The target was a tetratricopeptide repeat protein from Streptomyces goshikiensis, or possibly one domain of it: MGLVTRWFVTWLWAAALLEGVLTDRLRVLGPEHPHTLATRLDVARWLTNAGEYGRATAELYALLPEQIDALGADHPSVEATRAALSRASTQNSAAPTPTDD

The starting design was an 80-residue minibinder: SAAARRRLLAGYSDQEKVGLVWDFVENVGESESSRAVLRELVEMGLSNPSYSPKAKRFFEALDADDYEEAERLADEIMND

The predicted pose of the binder on its target:
């Protein structure tokens, strides 16, 4: 039973759980800690899964320069964020295009 | 927060929670933060005295990394 309704609930639910983890990590580890930055990437990936492409794209655009500053431009997490951004922004462009036909 | 996460779960029946947890497992991937959430969900399930014996076995299977058994139990619970 992986019907559309159940997927919607699962993915929004997962995003909310991870936002809670992010809040805790921001307070305990700080905004530049590698685990905090990785959690921000995860939140954005679950938002993409939930069809929240605009939110995911915005979060990834904000994340990318912070990762570069904290970890260096060649860090593997930067590449992962660029890939996630490409995926979310491509879907964002496709998803907002209504079928006005 | 942990309190907000617990309240988010309080709106579902115990059988619905098993289904949501299994759907999460199927989509968790390799990320450290998503696996940390999974670990928290399993610990909450094992510590909840209200779950039926079958639901407790589902969480025990997850704790043991026995995903074949966990899937079988989740299917039985969701098809009740």

The site was largely helical. On the target, a nonpolar stretch including Val9, Trp13, Leu17, Leu18 and Trp46 was accompanied by the charged Arg6, Arg25 and Asp42. All structures and binding outcomes here were computed, and none came from an assay. Each step mutated the incumbent, the best binder so far.

The first step, S33Y, replaced a serine in the binder's third helix that touched target Thr39 and hydrogen-bonded to Asp42. Predicted affinity stood far below that of the incumbent. No reliable pose emerged, perhaps because the ring was too bulky for that spot.

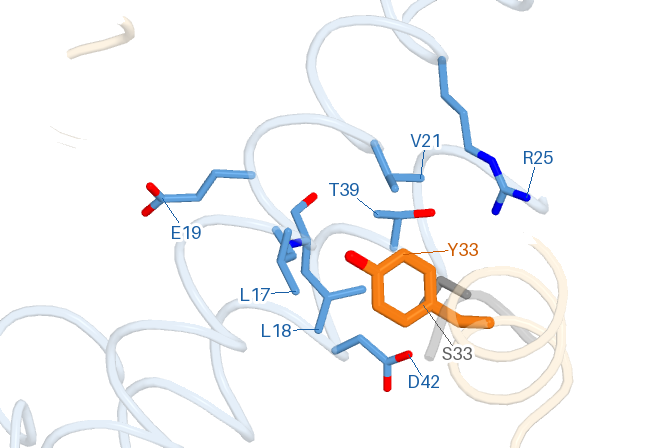
S33Y overlaid on the earlier pose near target Thr39 and Asp42, with the old side chain gray, the new one orange and target residues blue. The close-ups each come from a single predicted structure, whose polar contacts are dashed; the text follows the consensus of the predictions, so the two can differ.

The next step combined L8R, L20G and V21L. Binder Leu8 lay against target Trp13, Ala16 and Leu17, Leu20 covered Val9, Thr10 and Trp13, and Val21 grazed Trp13. On this prediction, the mutations would make binding weaker. The pose became uncertain; lost packing at position 20 was one plausible cause.

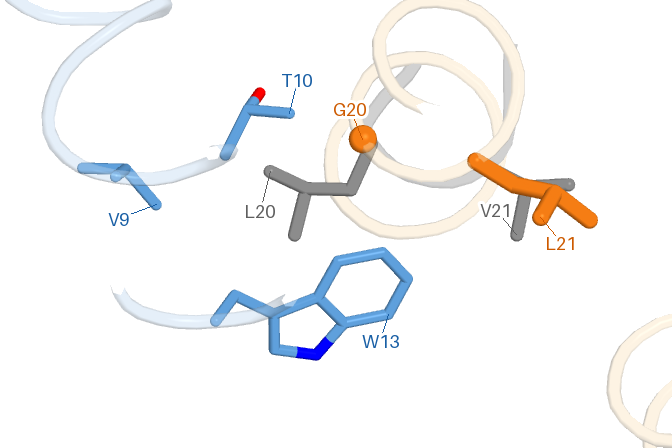
L20G and V21L overlaid on the earlier pose near target Val9, Thr10 and Trp13.

E32Y exchanged a third-helix glutamate that formed a salt bridge with target Arg25. For modelled binding, it was harmful. The variant could not be placed reliably, and neutral tyrosine presumably could not substitute for the charge pair.

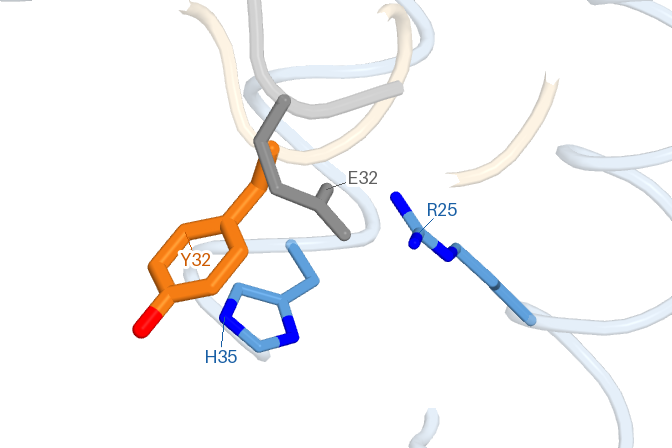
E32Y near target Arg25 and His35.

L8R was then joined by N27Y and S31D. Besides Leu8 on target Trp13, this altered binder Asn27, which rested on target Trp46, and Ser31, a loop residue hydrogen-bonded to target Asp42. The variant was expected to bind far more weakly than the incumbent. It had no dependable pose. Repulsion between the new aspartate and Asp42 may have contributed.

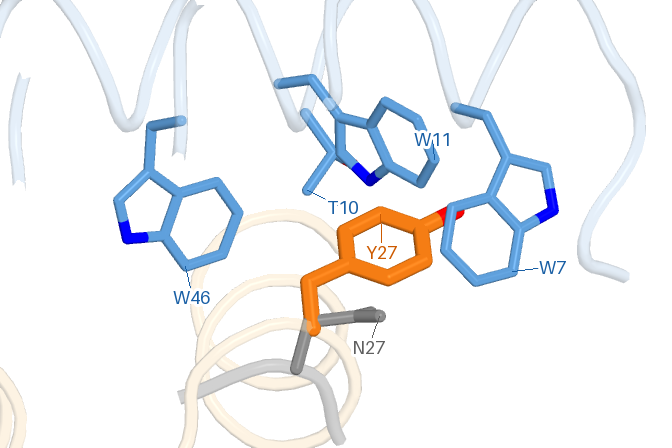
N27Y overlaid on the earlier pose near target Trp7, Trp11 and Trp46.

F24Y added a hydroxyl to a second-helix ring that lay against target Ala14 and Trp46. The computed outcome was a decline in binding. No clear pose remained, possibly because the hydroxyl would have been buried without a partner.

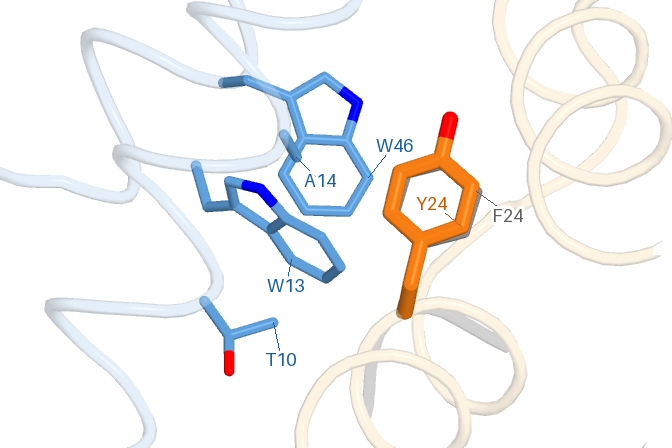
F24Y near target Ala14 and Trp46.

L20F, E32D and M78E came together. Binder Leu20 covered target Val9, Thr10 and Trp13, Glu32 paired with Arg25, and Met78, in the fifth helix, only brushed Arg6. Predicted affinity stood far above that of the incumbent, and all three were carried forward. Phe20 spanned target Met1, Arg6, Val9 and Trp13, Asp32 kept the Arg25 salt bridge, and Glu78 formed one with Arg6. Elsewhere, binder Leu8 reached target Leu12, Val28 reached Trp11, and the Gly19 backbone bonded to Arg6, while hydrogen bonds to target Thr10 and from binder Ser31 to Asp42 lapsed. Broader packing and the added charge pair could both have helped, but no mutation was isolated.

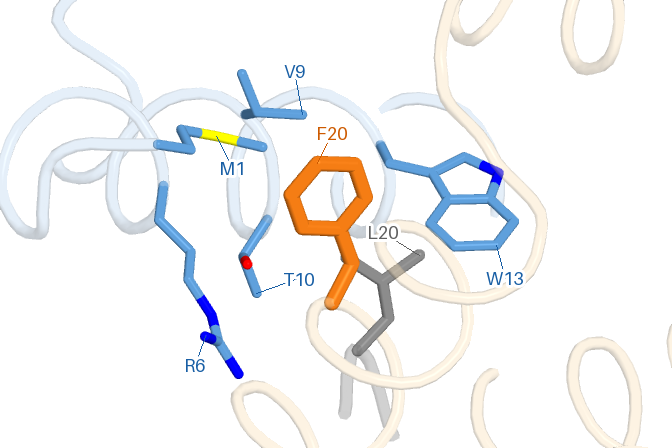
L20F near target Met1, Arg6, Val9 and Trp13.

N27S shortened a second-helix asparagine that now rested on target Trp7. On this prediction, binding would be about the same, so the incumbent stayed. Serine touched target Trp11 instead, apparently an even trade.

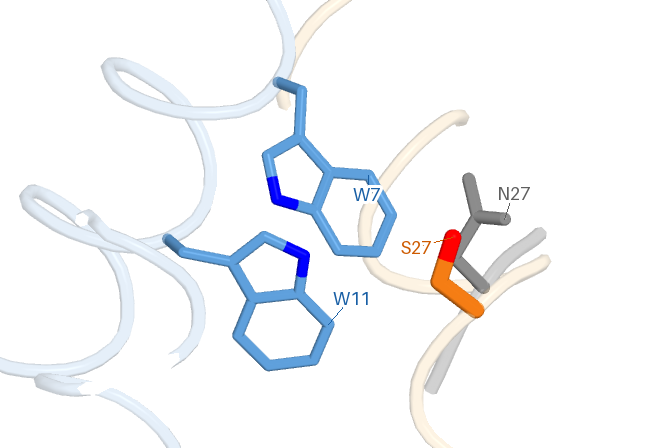
N27S near target Trp7 and Trp11.

D23E lengthened a second-helix aspartate that touched target Thr10 and formed a salt bridge with Arg6. For modelled binding, it was beneficial, and it was retained. Glutamate kept the Thr10 contact, but its salt bridge and the binder Gly19 hydrogen bond to Arg6 disappeared. The contacts did not explain the gain.

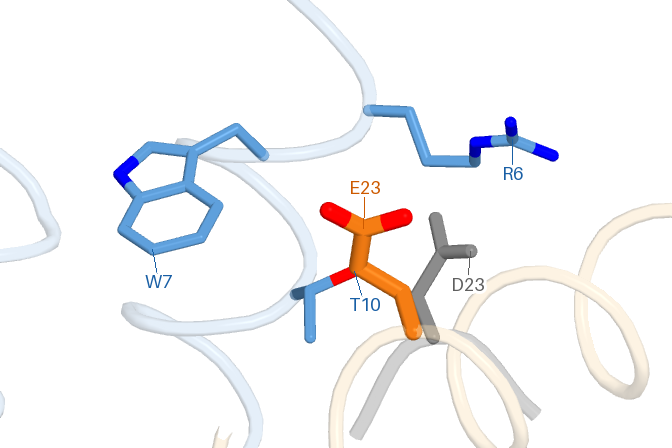
D23E near target Arg6, Trp7 and Thr10.

A36E replaced a third-helix alanine lying against target Val21. The variant was expected to bind far more weakly than the incumbent. No trustworthy pose was found; a long, charged side chain probably suited this close nonpolar contact poorly.

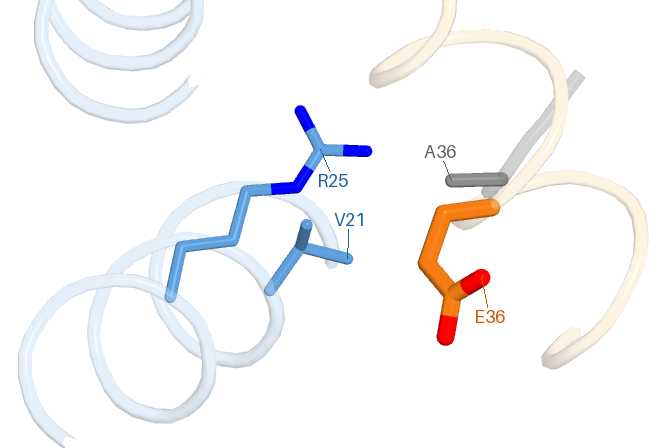
A36E near target Val21 and Arg25.

S50T altered a binder loop residue with no persistent target contact. The computed outcome was essentially no change, and the mutation was dropped. Threonine likewise stayed clear of the target.

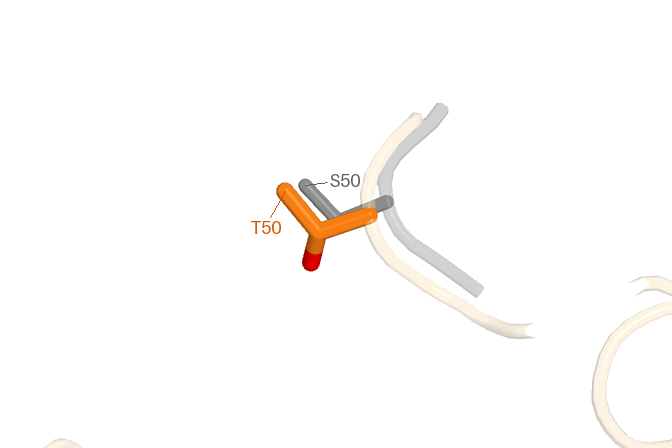
S50T, with no target residue close enough to draw.

V21L, E23W and S33T each enlarged a binder side chain. Val21 touched target Trp13, Glu23 touched Thr10, and Ser33 now sat against Leu18, Asp42 and Trp46, hydrogen-bonding to Asp42. Predicted affinity stood far below that of the incumbent. The pose was unresolved. Crowding at position 33 would agree with S33Y, although either companion could have been responsible.

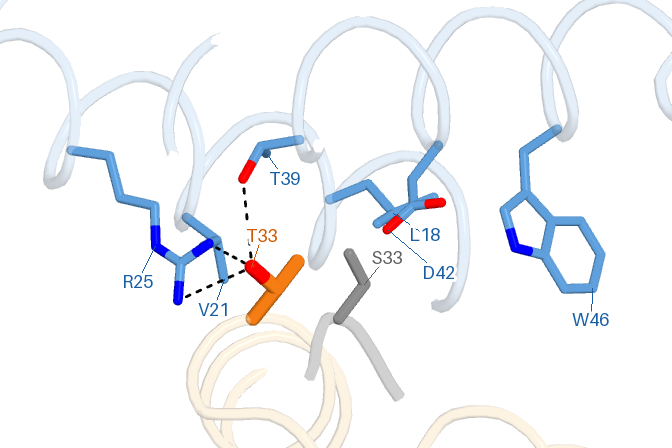
S33T near target Leu18, Asp42 and Trp46.

L8R was next made alone, replacing the first-helix leucine that now lay on target Leu12 and Trp13. On this prediction, binding would be little different, and leucine stayed. Arginine made no lasting contact, which suggested that this packing was dispensable and that the earlier losses with L8R owed more to its companions.

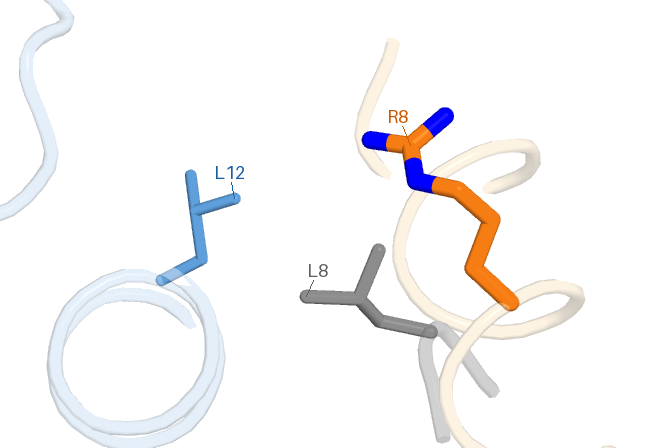
L8R near target Leu12, with the old binder overlaid on the new pose.

L8R then accompanied F20I and N48D. Binder Leu8 touched target Leu12 and Trp13, Phe20 spanned Met1, Arg6, Val9 and Trp13, and the loop residue Asn48 had no regular partner. For modelled binding, the combination was very harmful. No convincing pose survived. With L8R neutral alone and Asn48 outside the interface, suspicion fell on replacing the flat ring with branched isoleucine.

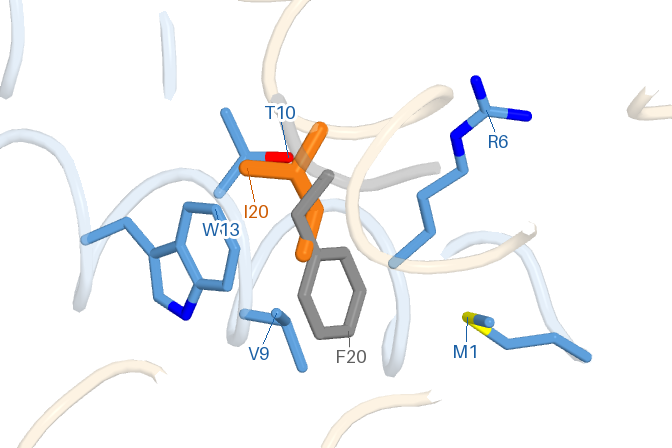
F20I near target Met1, Arg6, Val9 and Trp13.

S34A removed a third-helix hydroxyl. Binder Ser34 had originally hydrogen-bonded to target Asp42 and Trp46, but now only grazed Trp46. The variant was expected to bind more strongly than the incumbent, and took its place. Alanine made the same glancing contact, so any explanation lay elsewhere, perhaps in its greater helix propensity or the removal of an idle polar group.

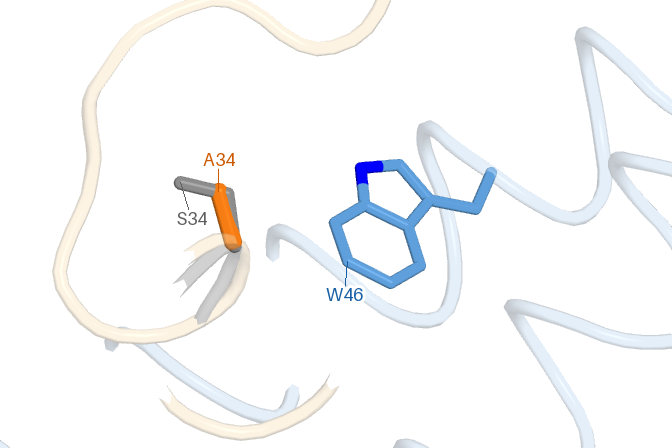
S34A near target Trp46.

L41E replaced a third-helix leucine resting on target Trp13 and Leu17. The computed outcome was a steep decline in binding. Glutamate touched the same residues, while surrounding contacts shifted: binder Phe24 gained target Trp13, for example, and Tyr12 lost Met1. The likely cost was stripping water from a carboxylate held against nonpolar surface.

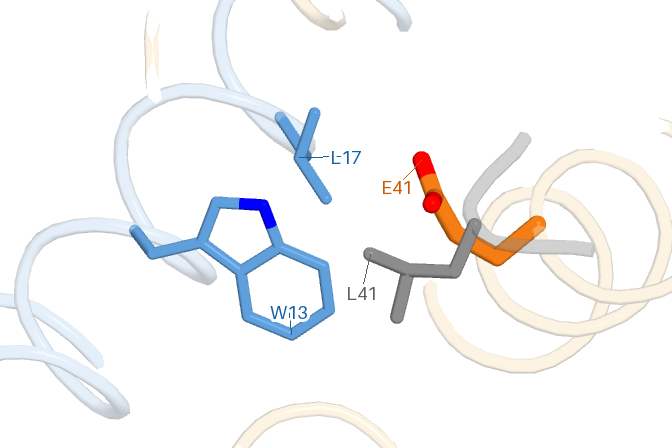
L41E near target Trp13 and Leu17.

L8R, G19A and F20G formed the following step. Binder Leu8 lay on target Leu12 and Trp13, Gly19 skimmed Arg6, and Phe20 covered Arg6, Val9 and Trp13. Predicted affinity stood far below that of the incumbent. The variant lacked a credible pose. Deleting the ring probably left a gap and loosened the second helix, though G19A may have shared the blame.

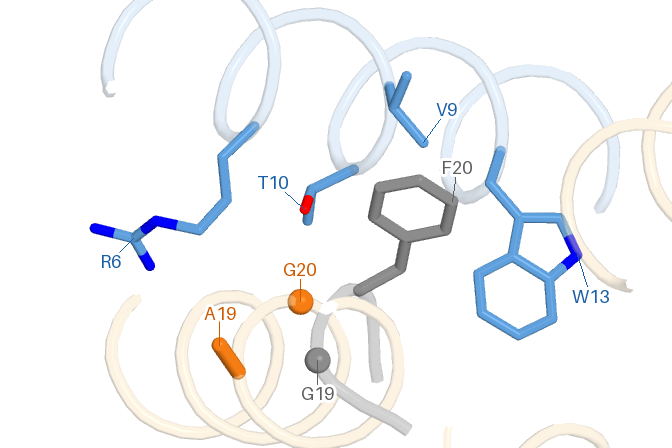
F20G and G19A near target Arg6, Val9 and Trp13.

F20Y, A36R and V37Y were applied together. Binder Phe20 covered target Arg6, Val9 and Trp13, Ala36 met Val21, and Val37 nestled against Leu17, Leu18 and Trp46. On this prediction, the mutations would make binding much weaker. No pose could be assigned with confidence. Two much larger third-helix side chains may have held the surfaces apart, so the effect of Tyr20 remained unknown.

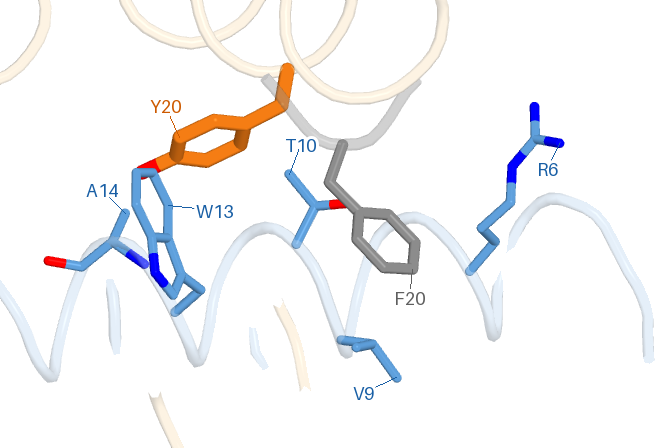
F20Y near target Arg6, Val9 and Trp13.

E40D shortened a third-helix glutamate that lightly touched target Leu17 and Val21. For modelled binding, it was inconsequential and was not kept. Aspartate brushed only Val21, consistent with a peripheral role.

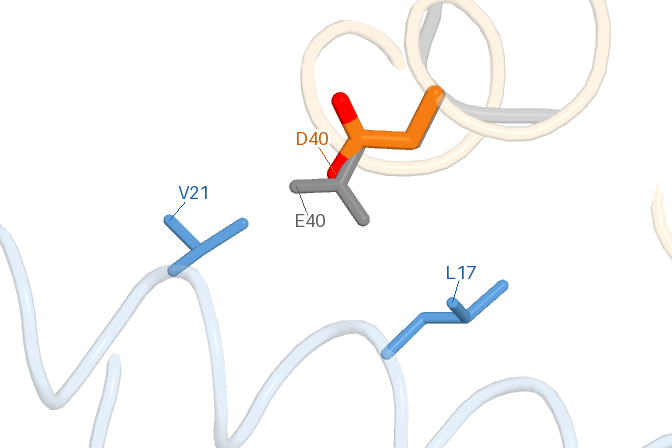
E40D near target Leu17 and Val21.

The best design overall carried L20F, D23E, E32D, S34A and M78E. It had a confidently modelled interface and was predicted to bind far better than the start: SAAARRRLLAGYSDQEKVGFVWEFVENVGESDSARAVLRELVEMGLSNPSYSPKAKRFFEALDADDYEEAERLADEIEND

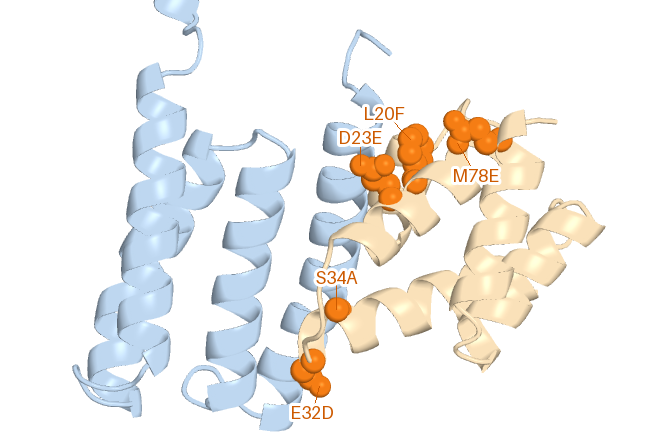
The final complex, with the target pale blue, the binder pale orange and side chains that differ from the start as orange spheres.

The predictions favored nonpolar coverage of the target's helical face: binder Phe20 over target Val9 and Trp13, Phe24 against Trp11, Ala14 and Trp46, and Val37 and Leu41 along Leu17. They also favored acidic binder residues at 32 and 78, paired with target Arg25 and Arg6, although Glu78 was never tested alone. Small side chains suited the third helix, with Ser33 bonding to target Asp42, Ala34 beside Trp46 and Ala36 against Val21. Glutamate was preferred to aspartate at binder position 23, for unclear reasons, while positions 8, 27, 40 and 50 tolerated the single substitutions tried. The predictions argued against charge at 36 or 41, tyrosine at 24, 32 or 33 and, on evidence from combined mutations only, giving up the ring at 20.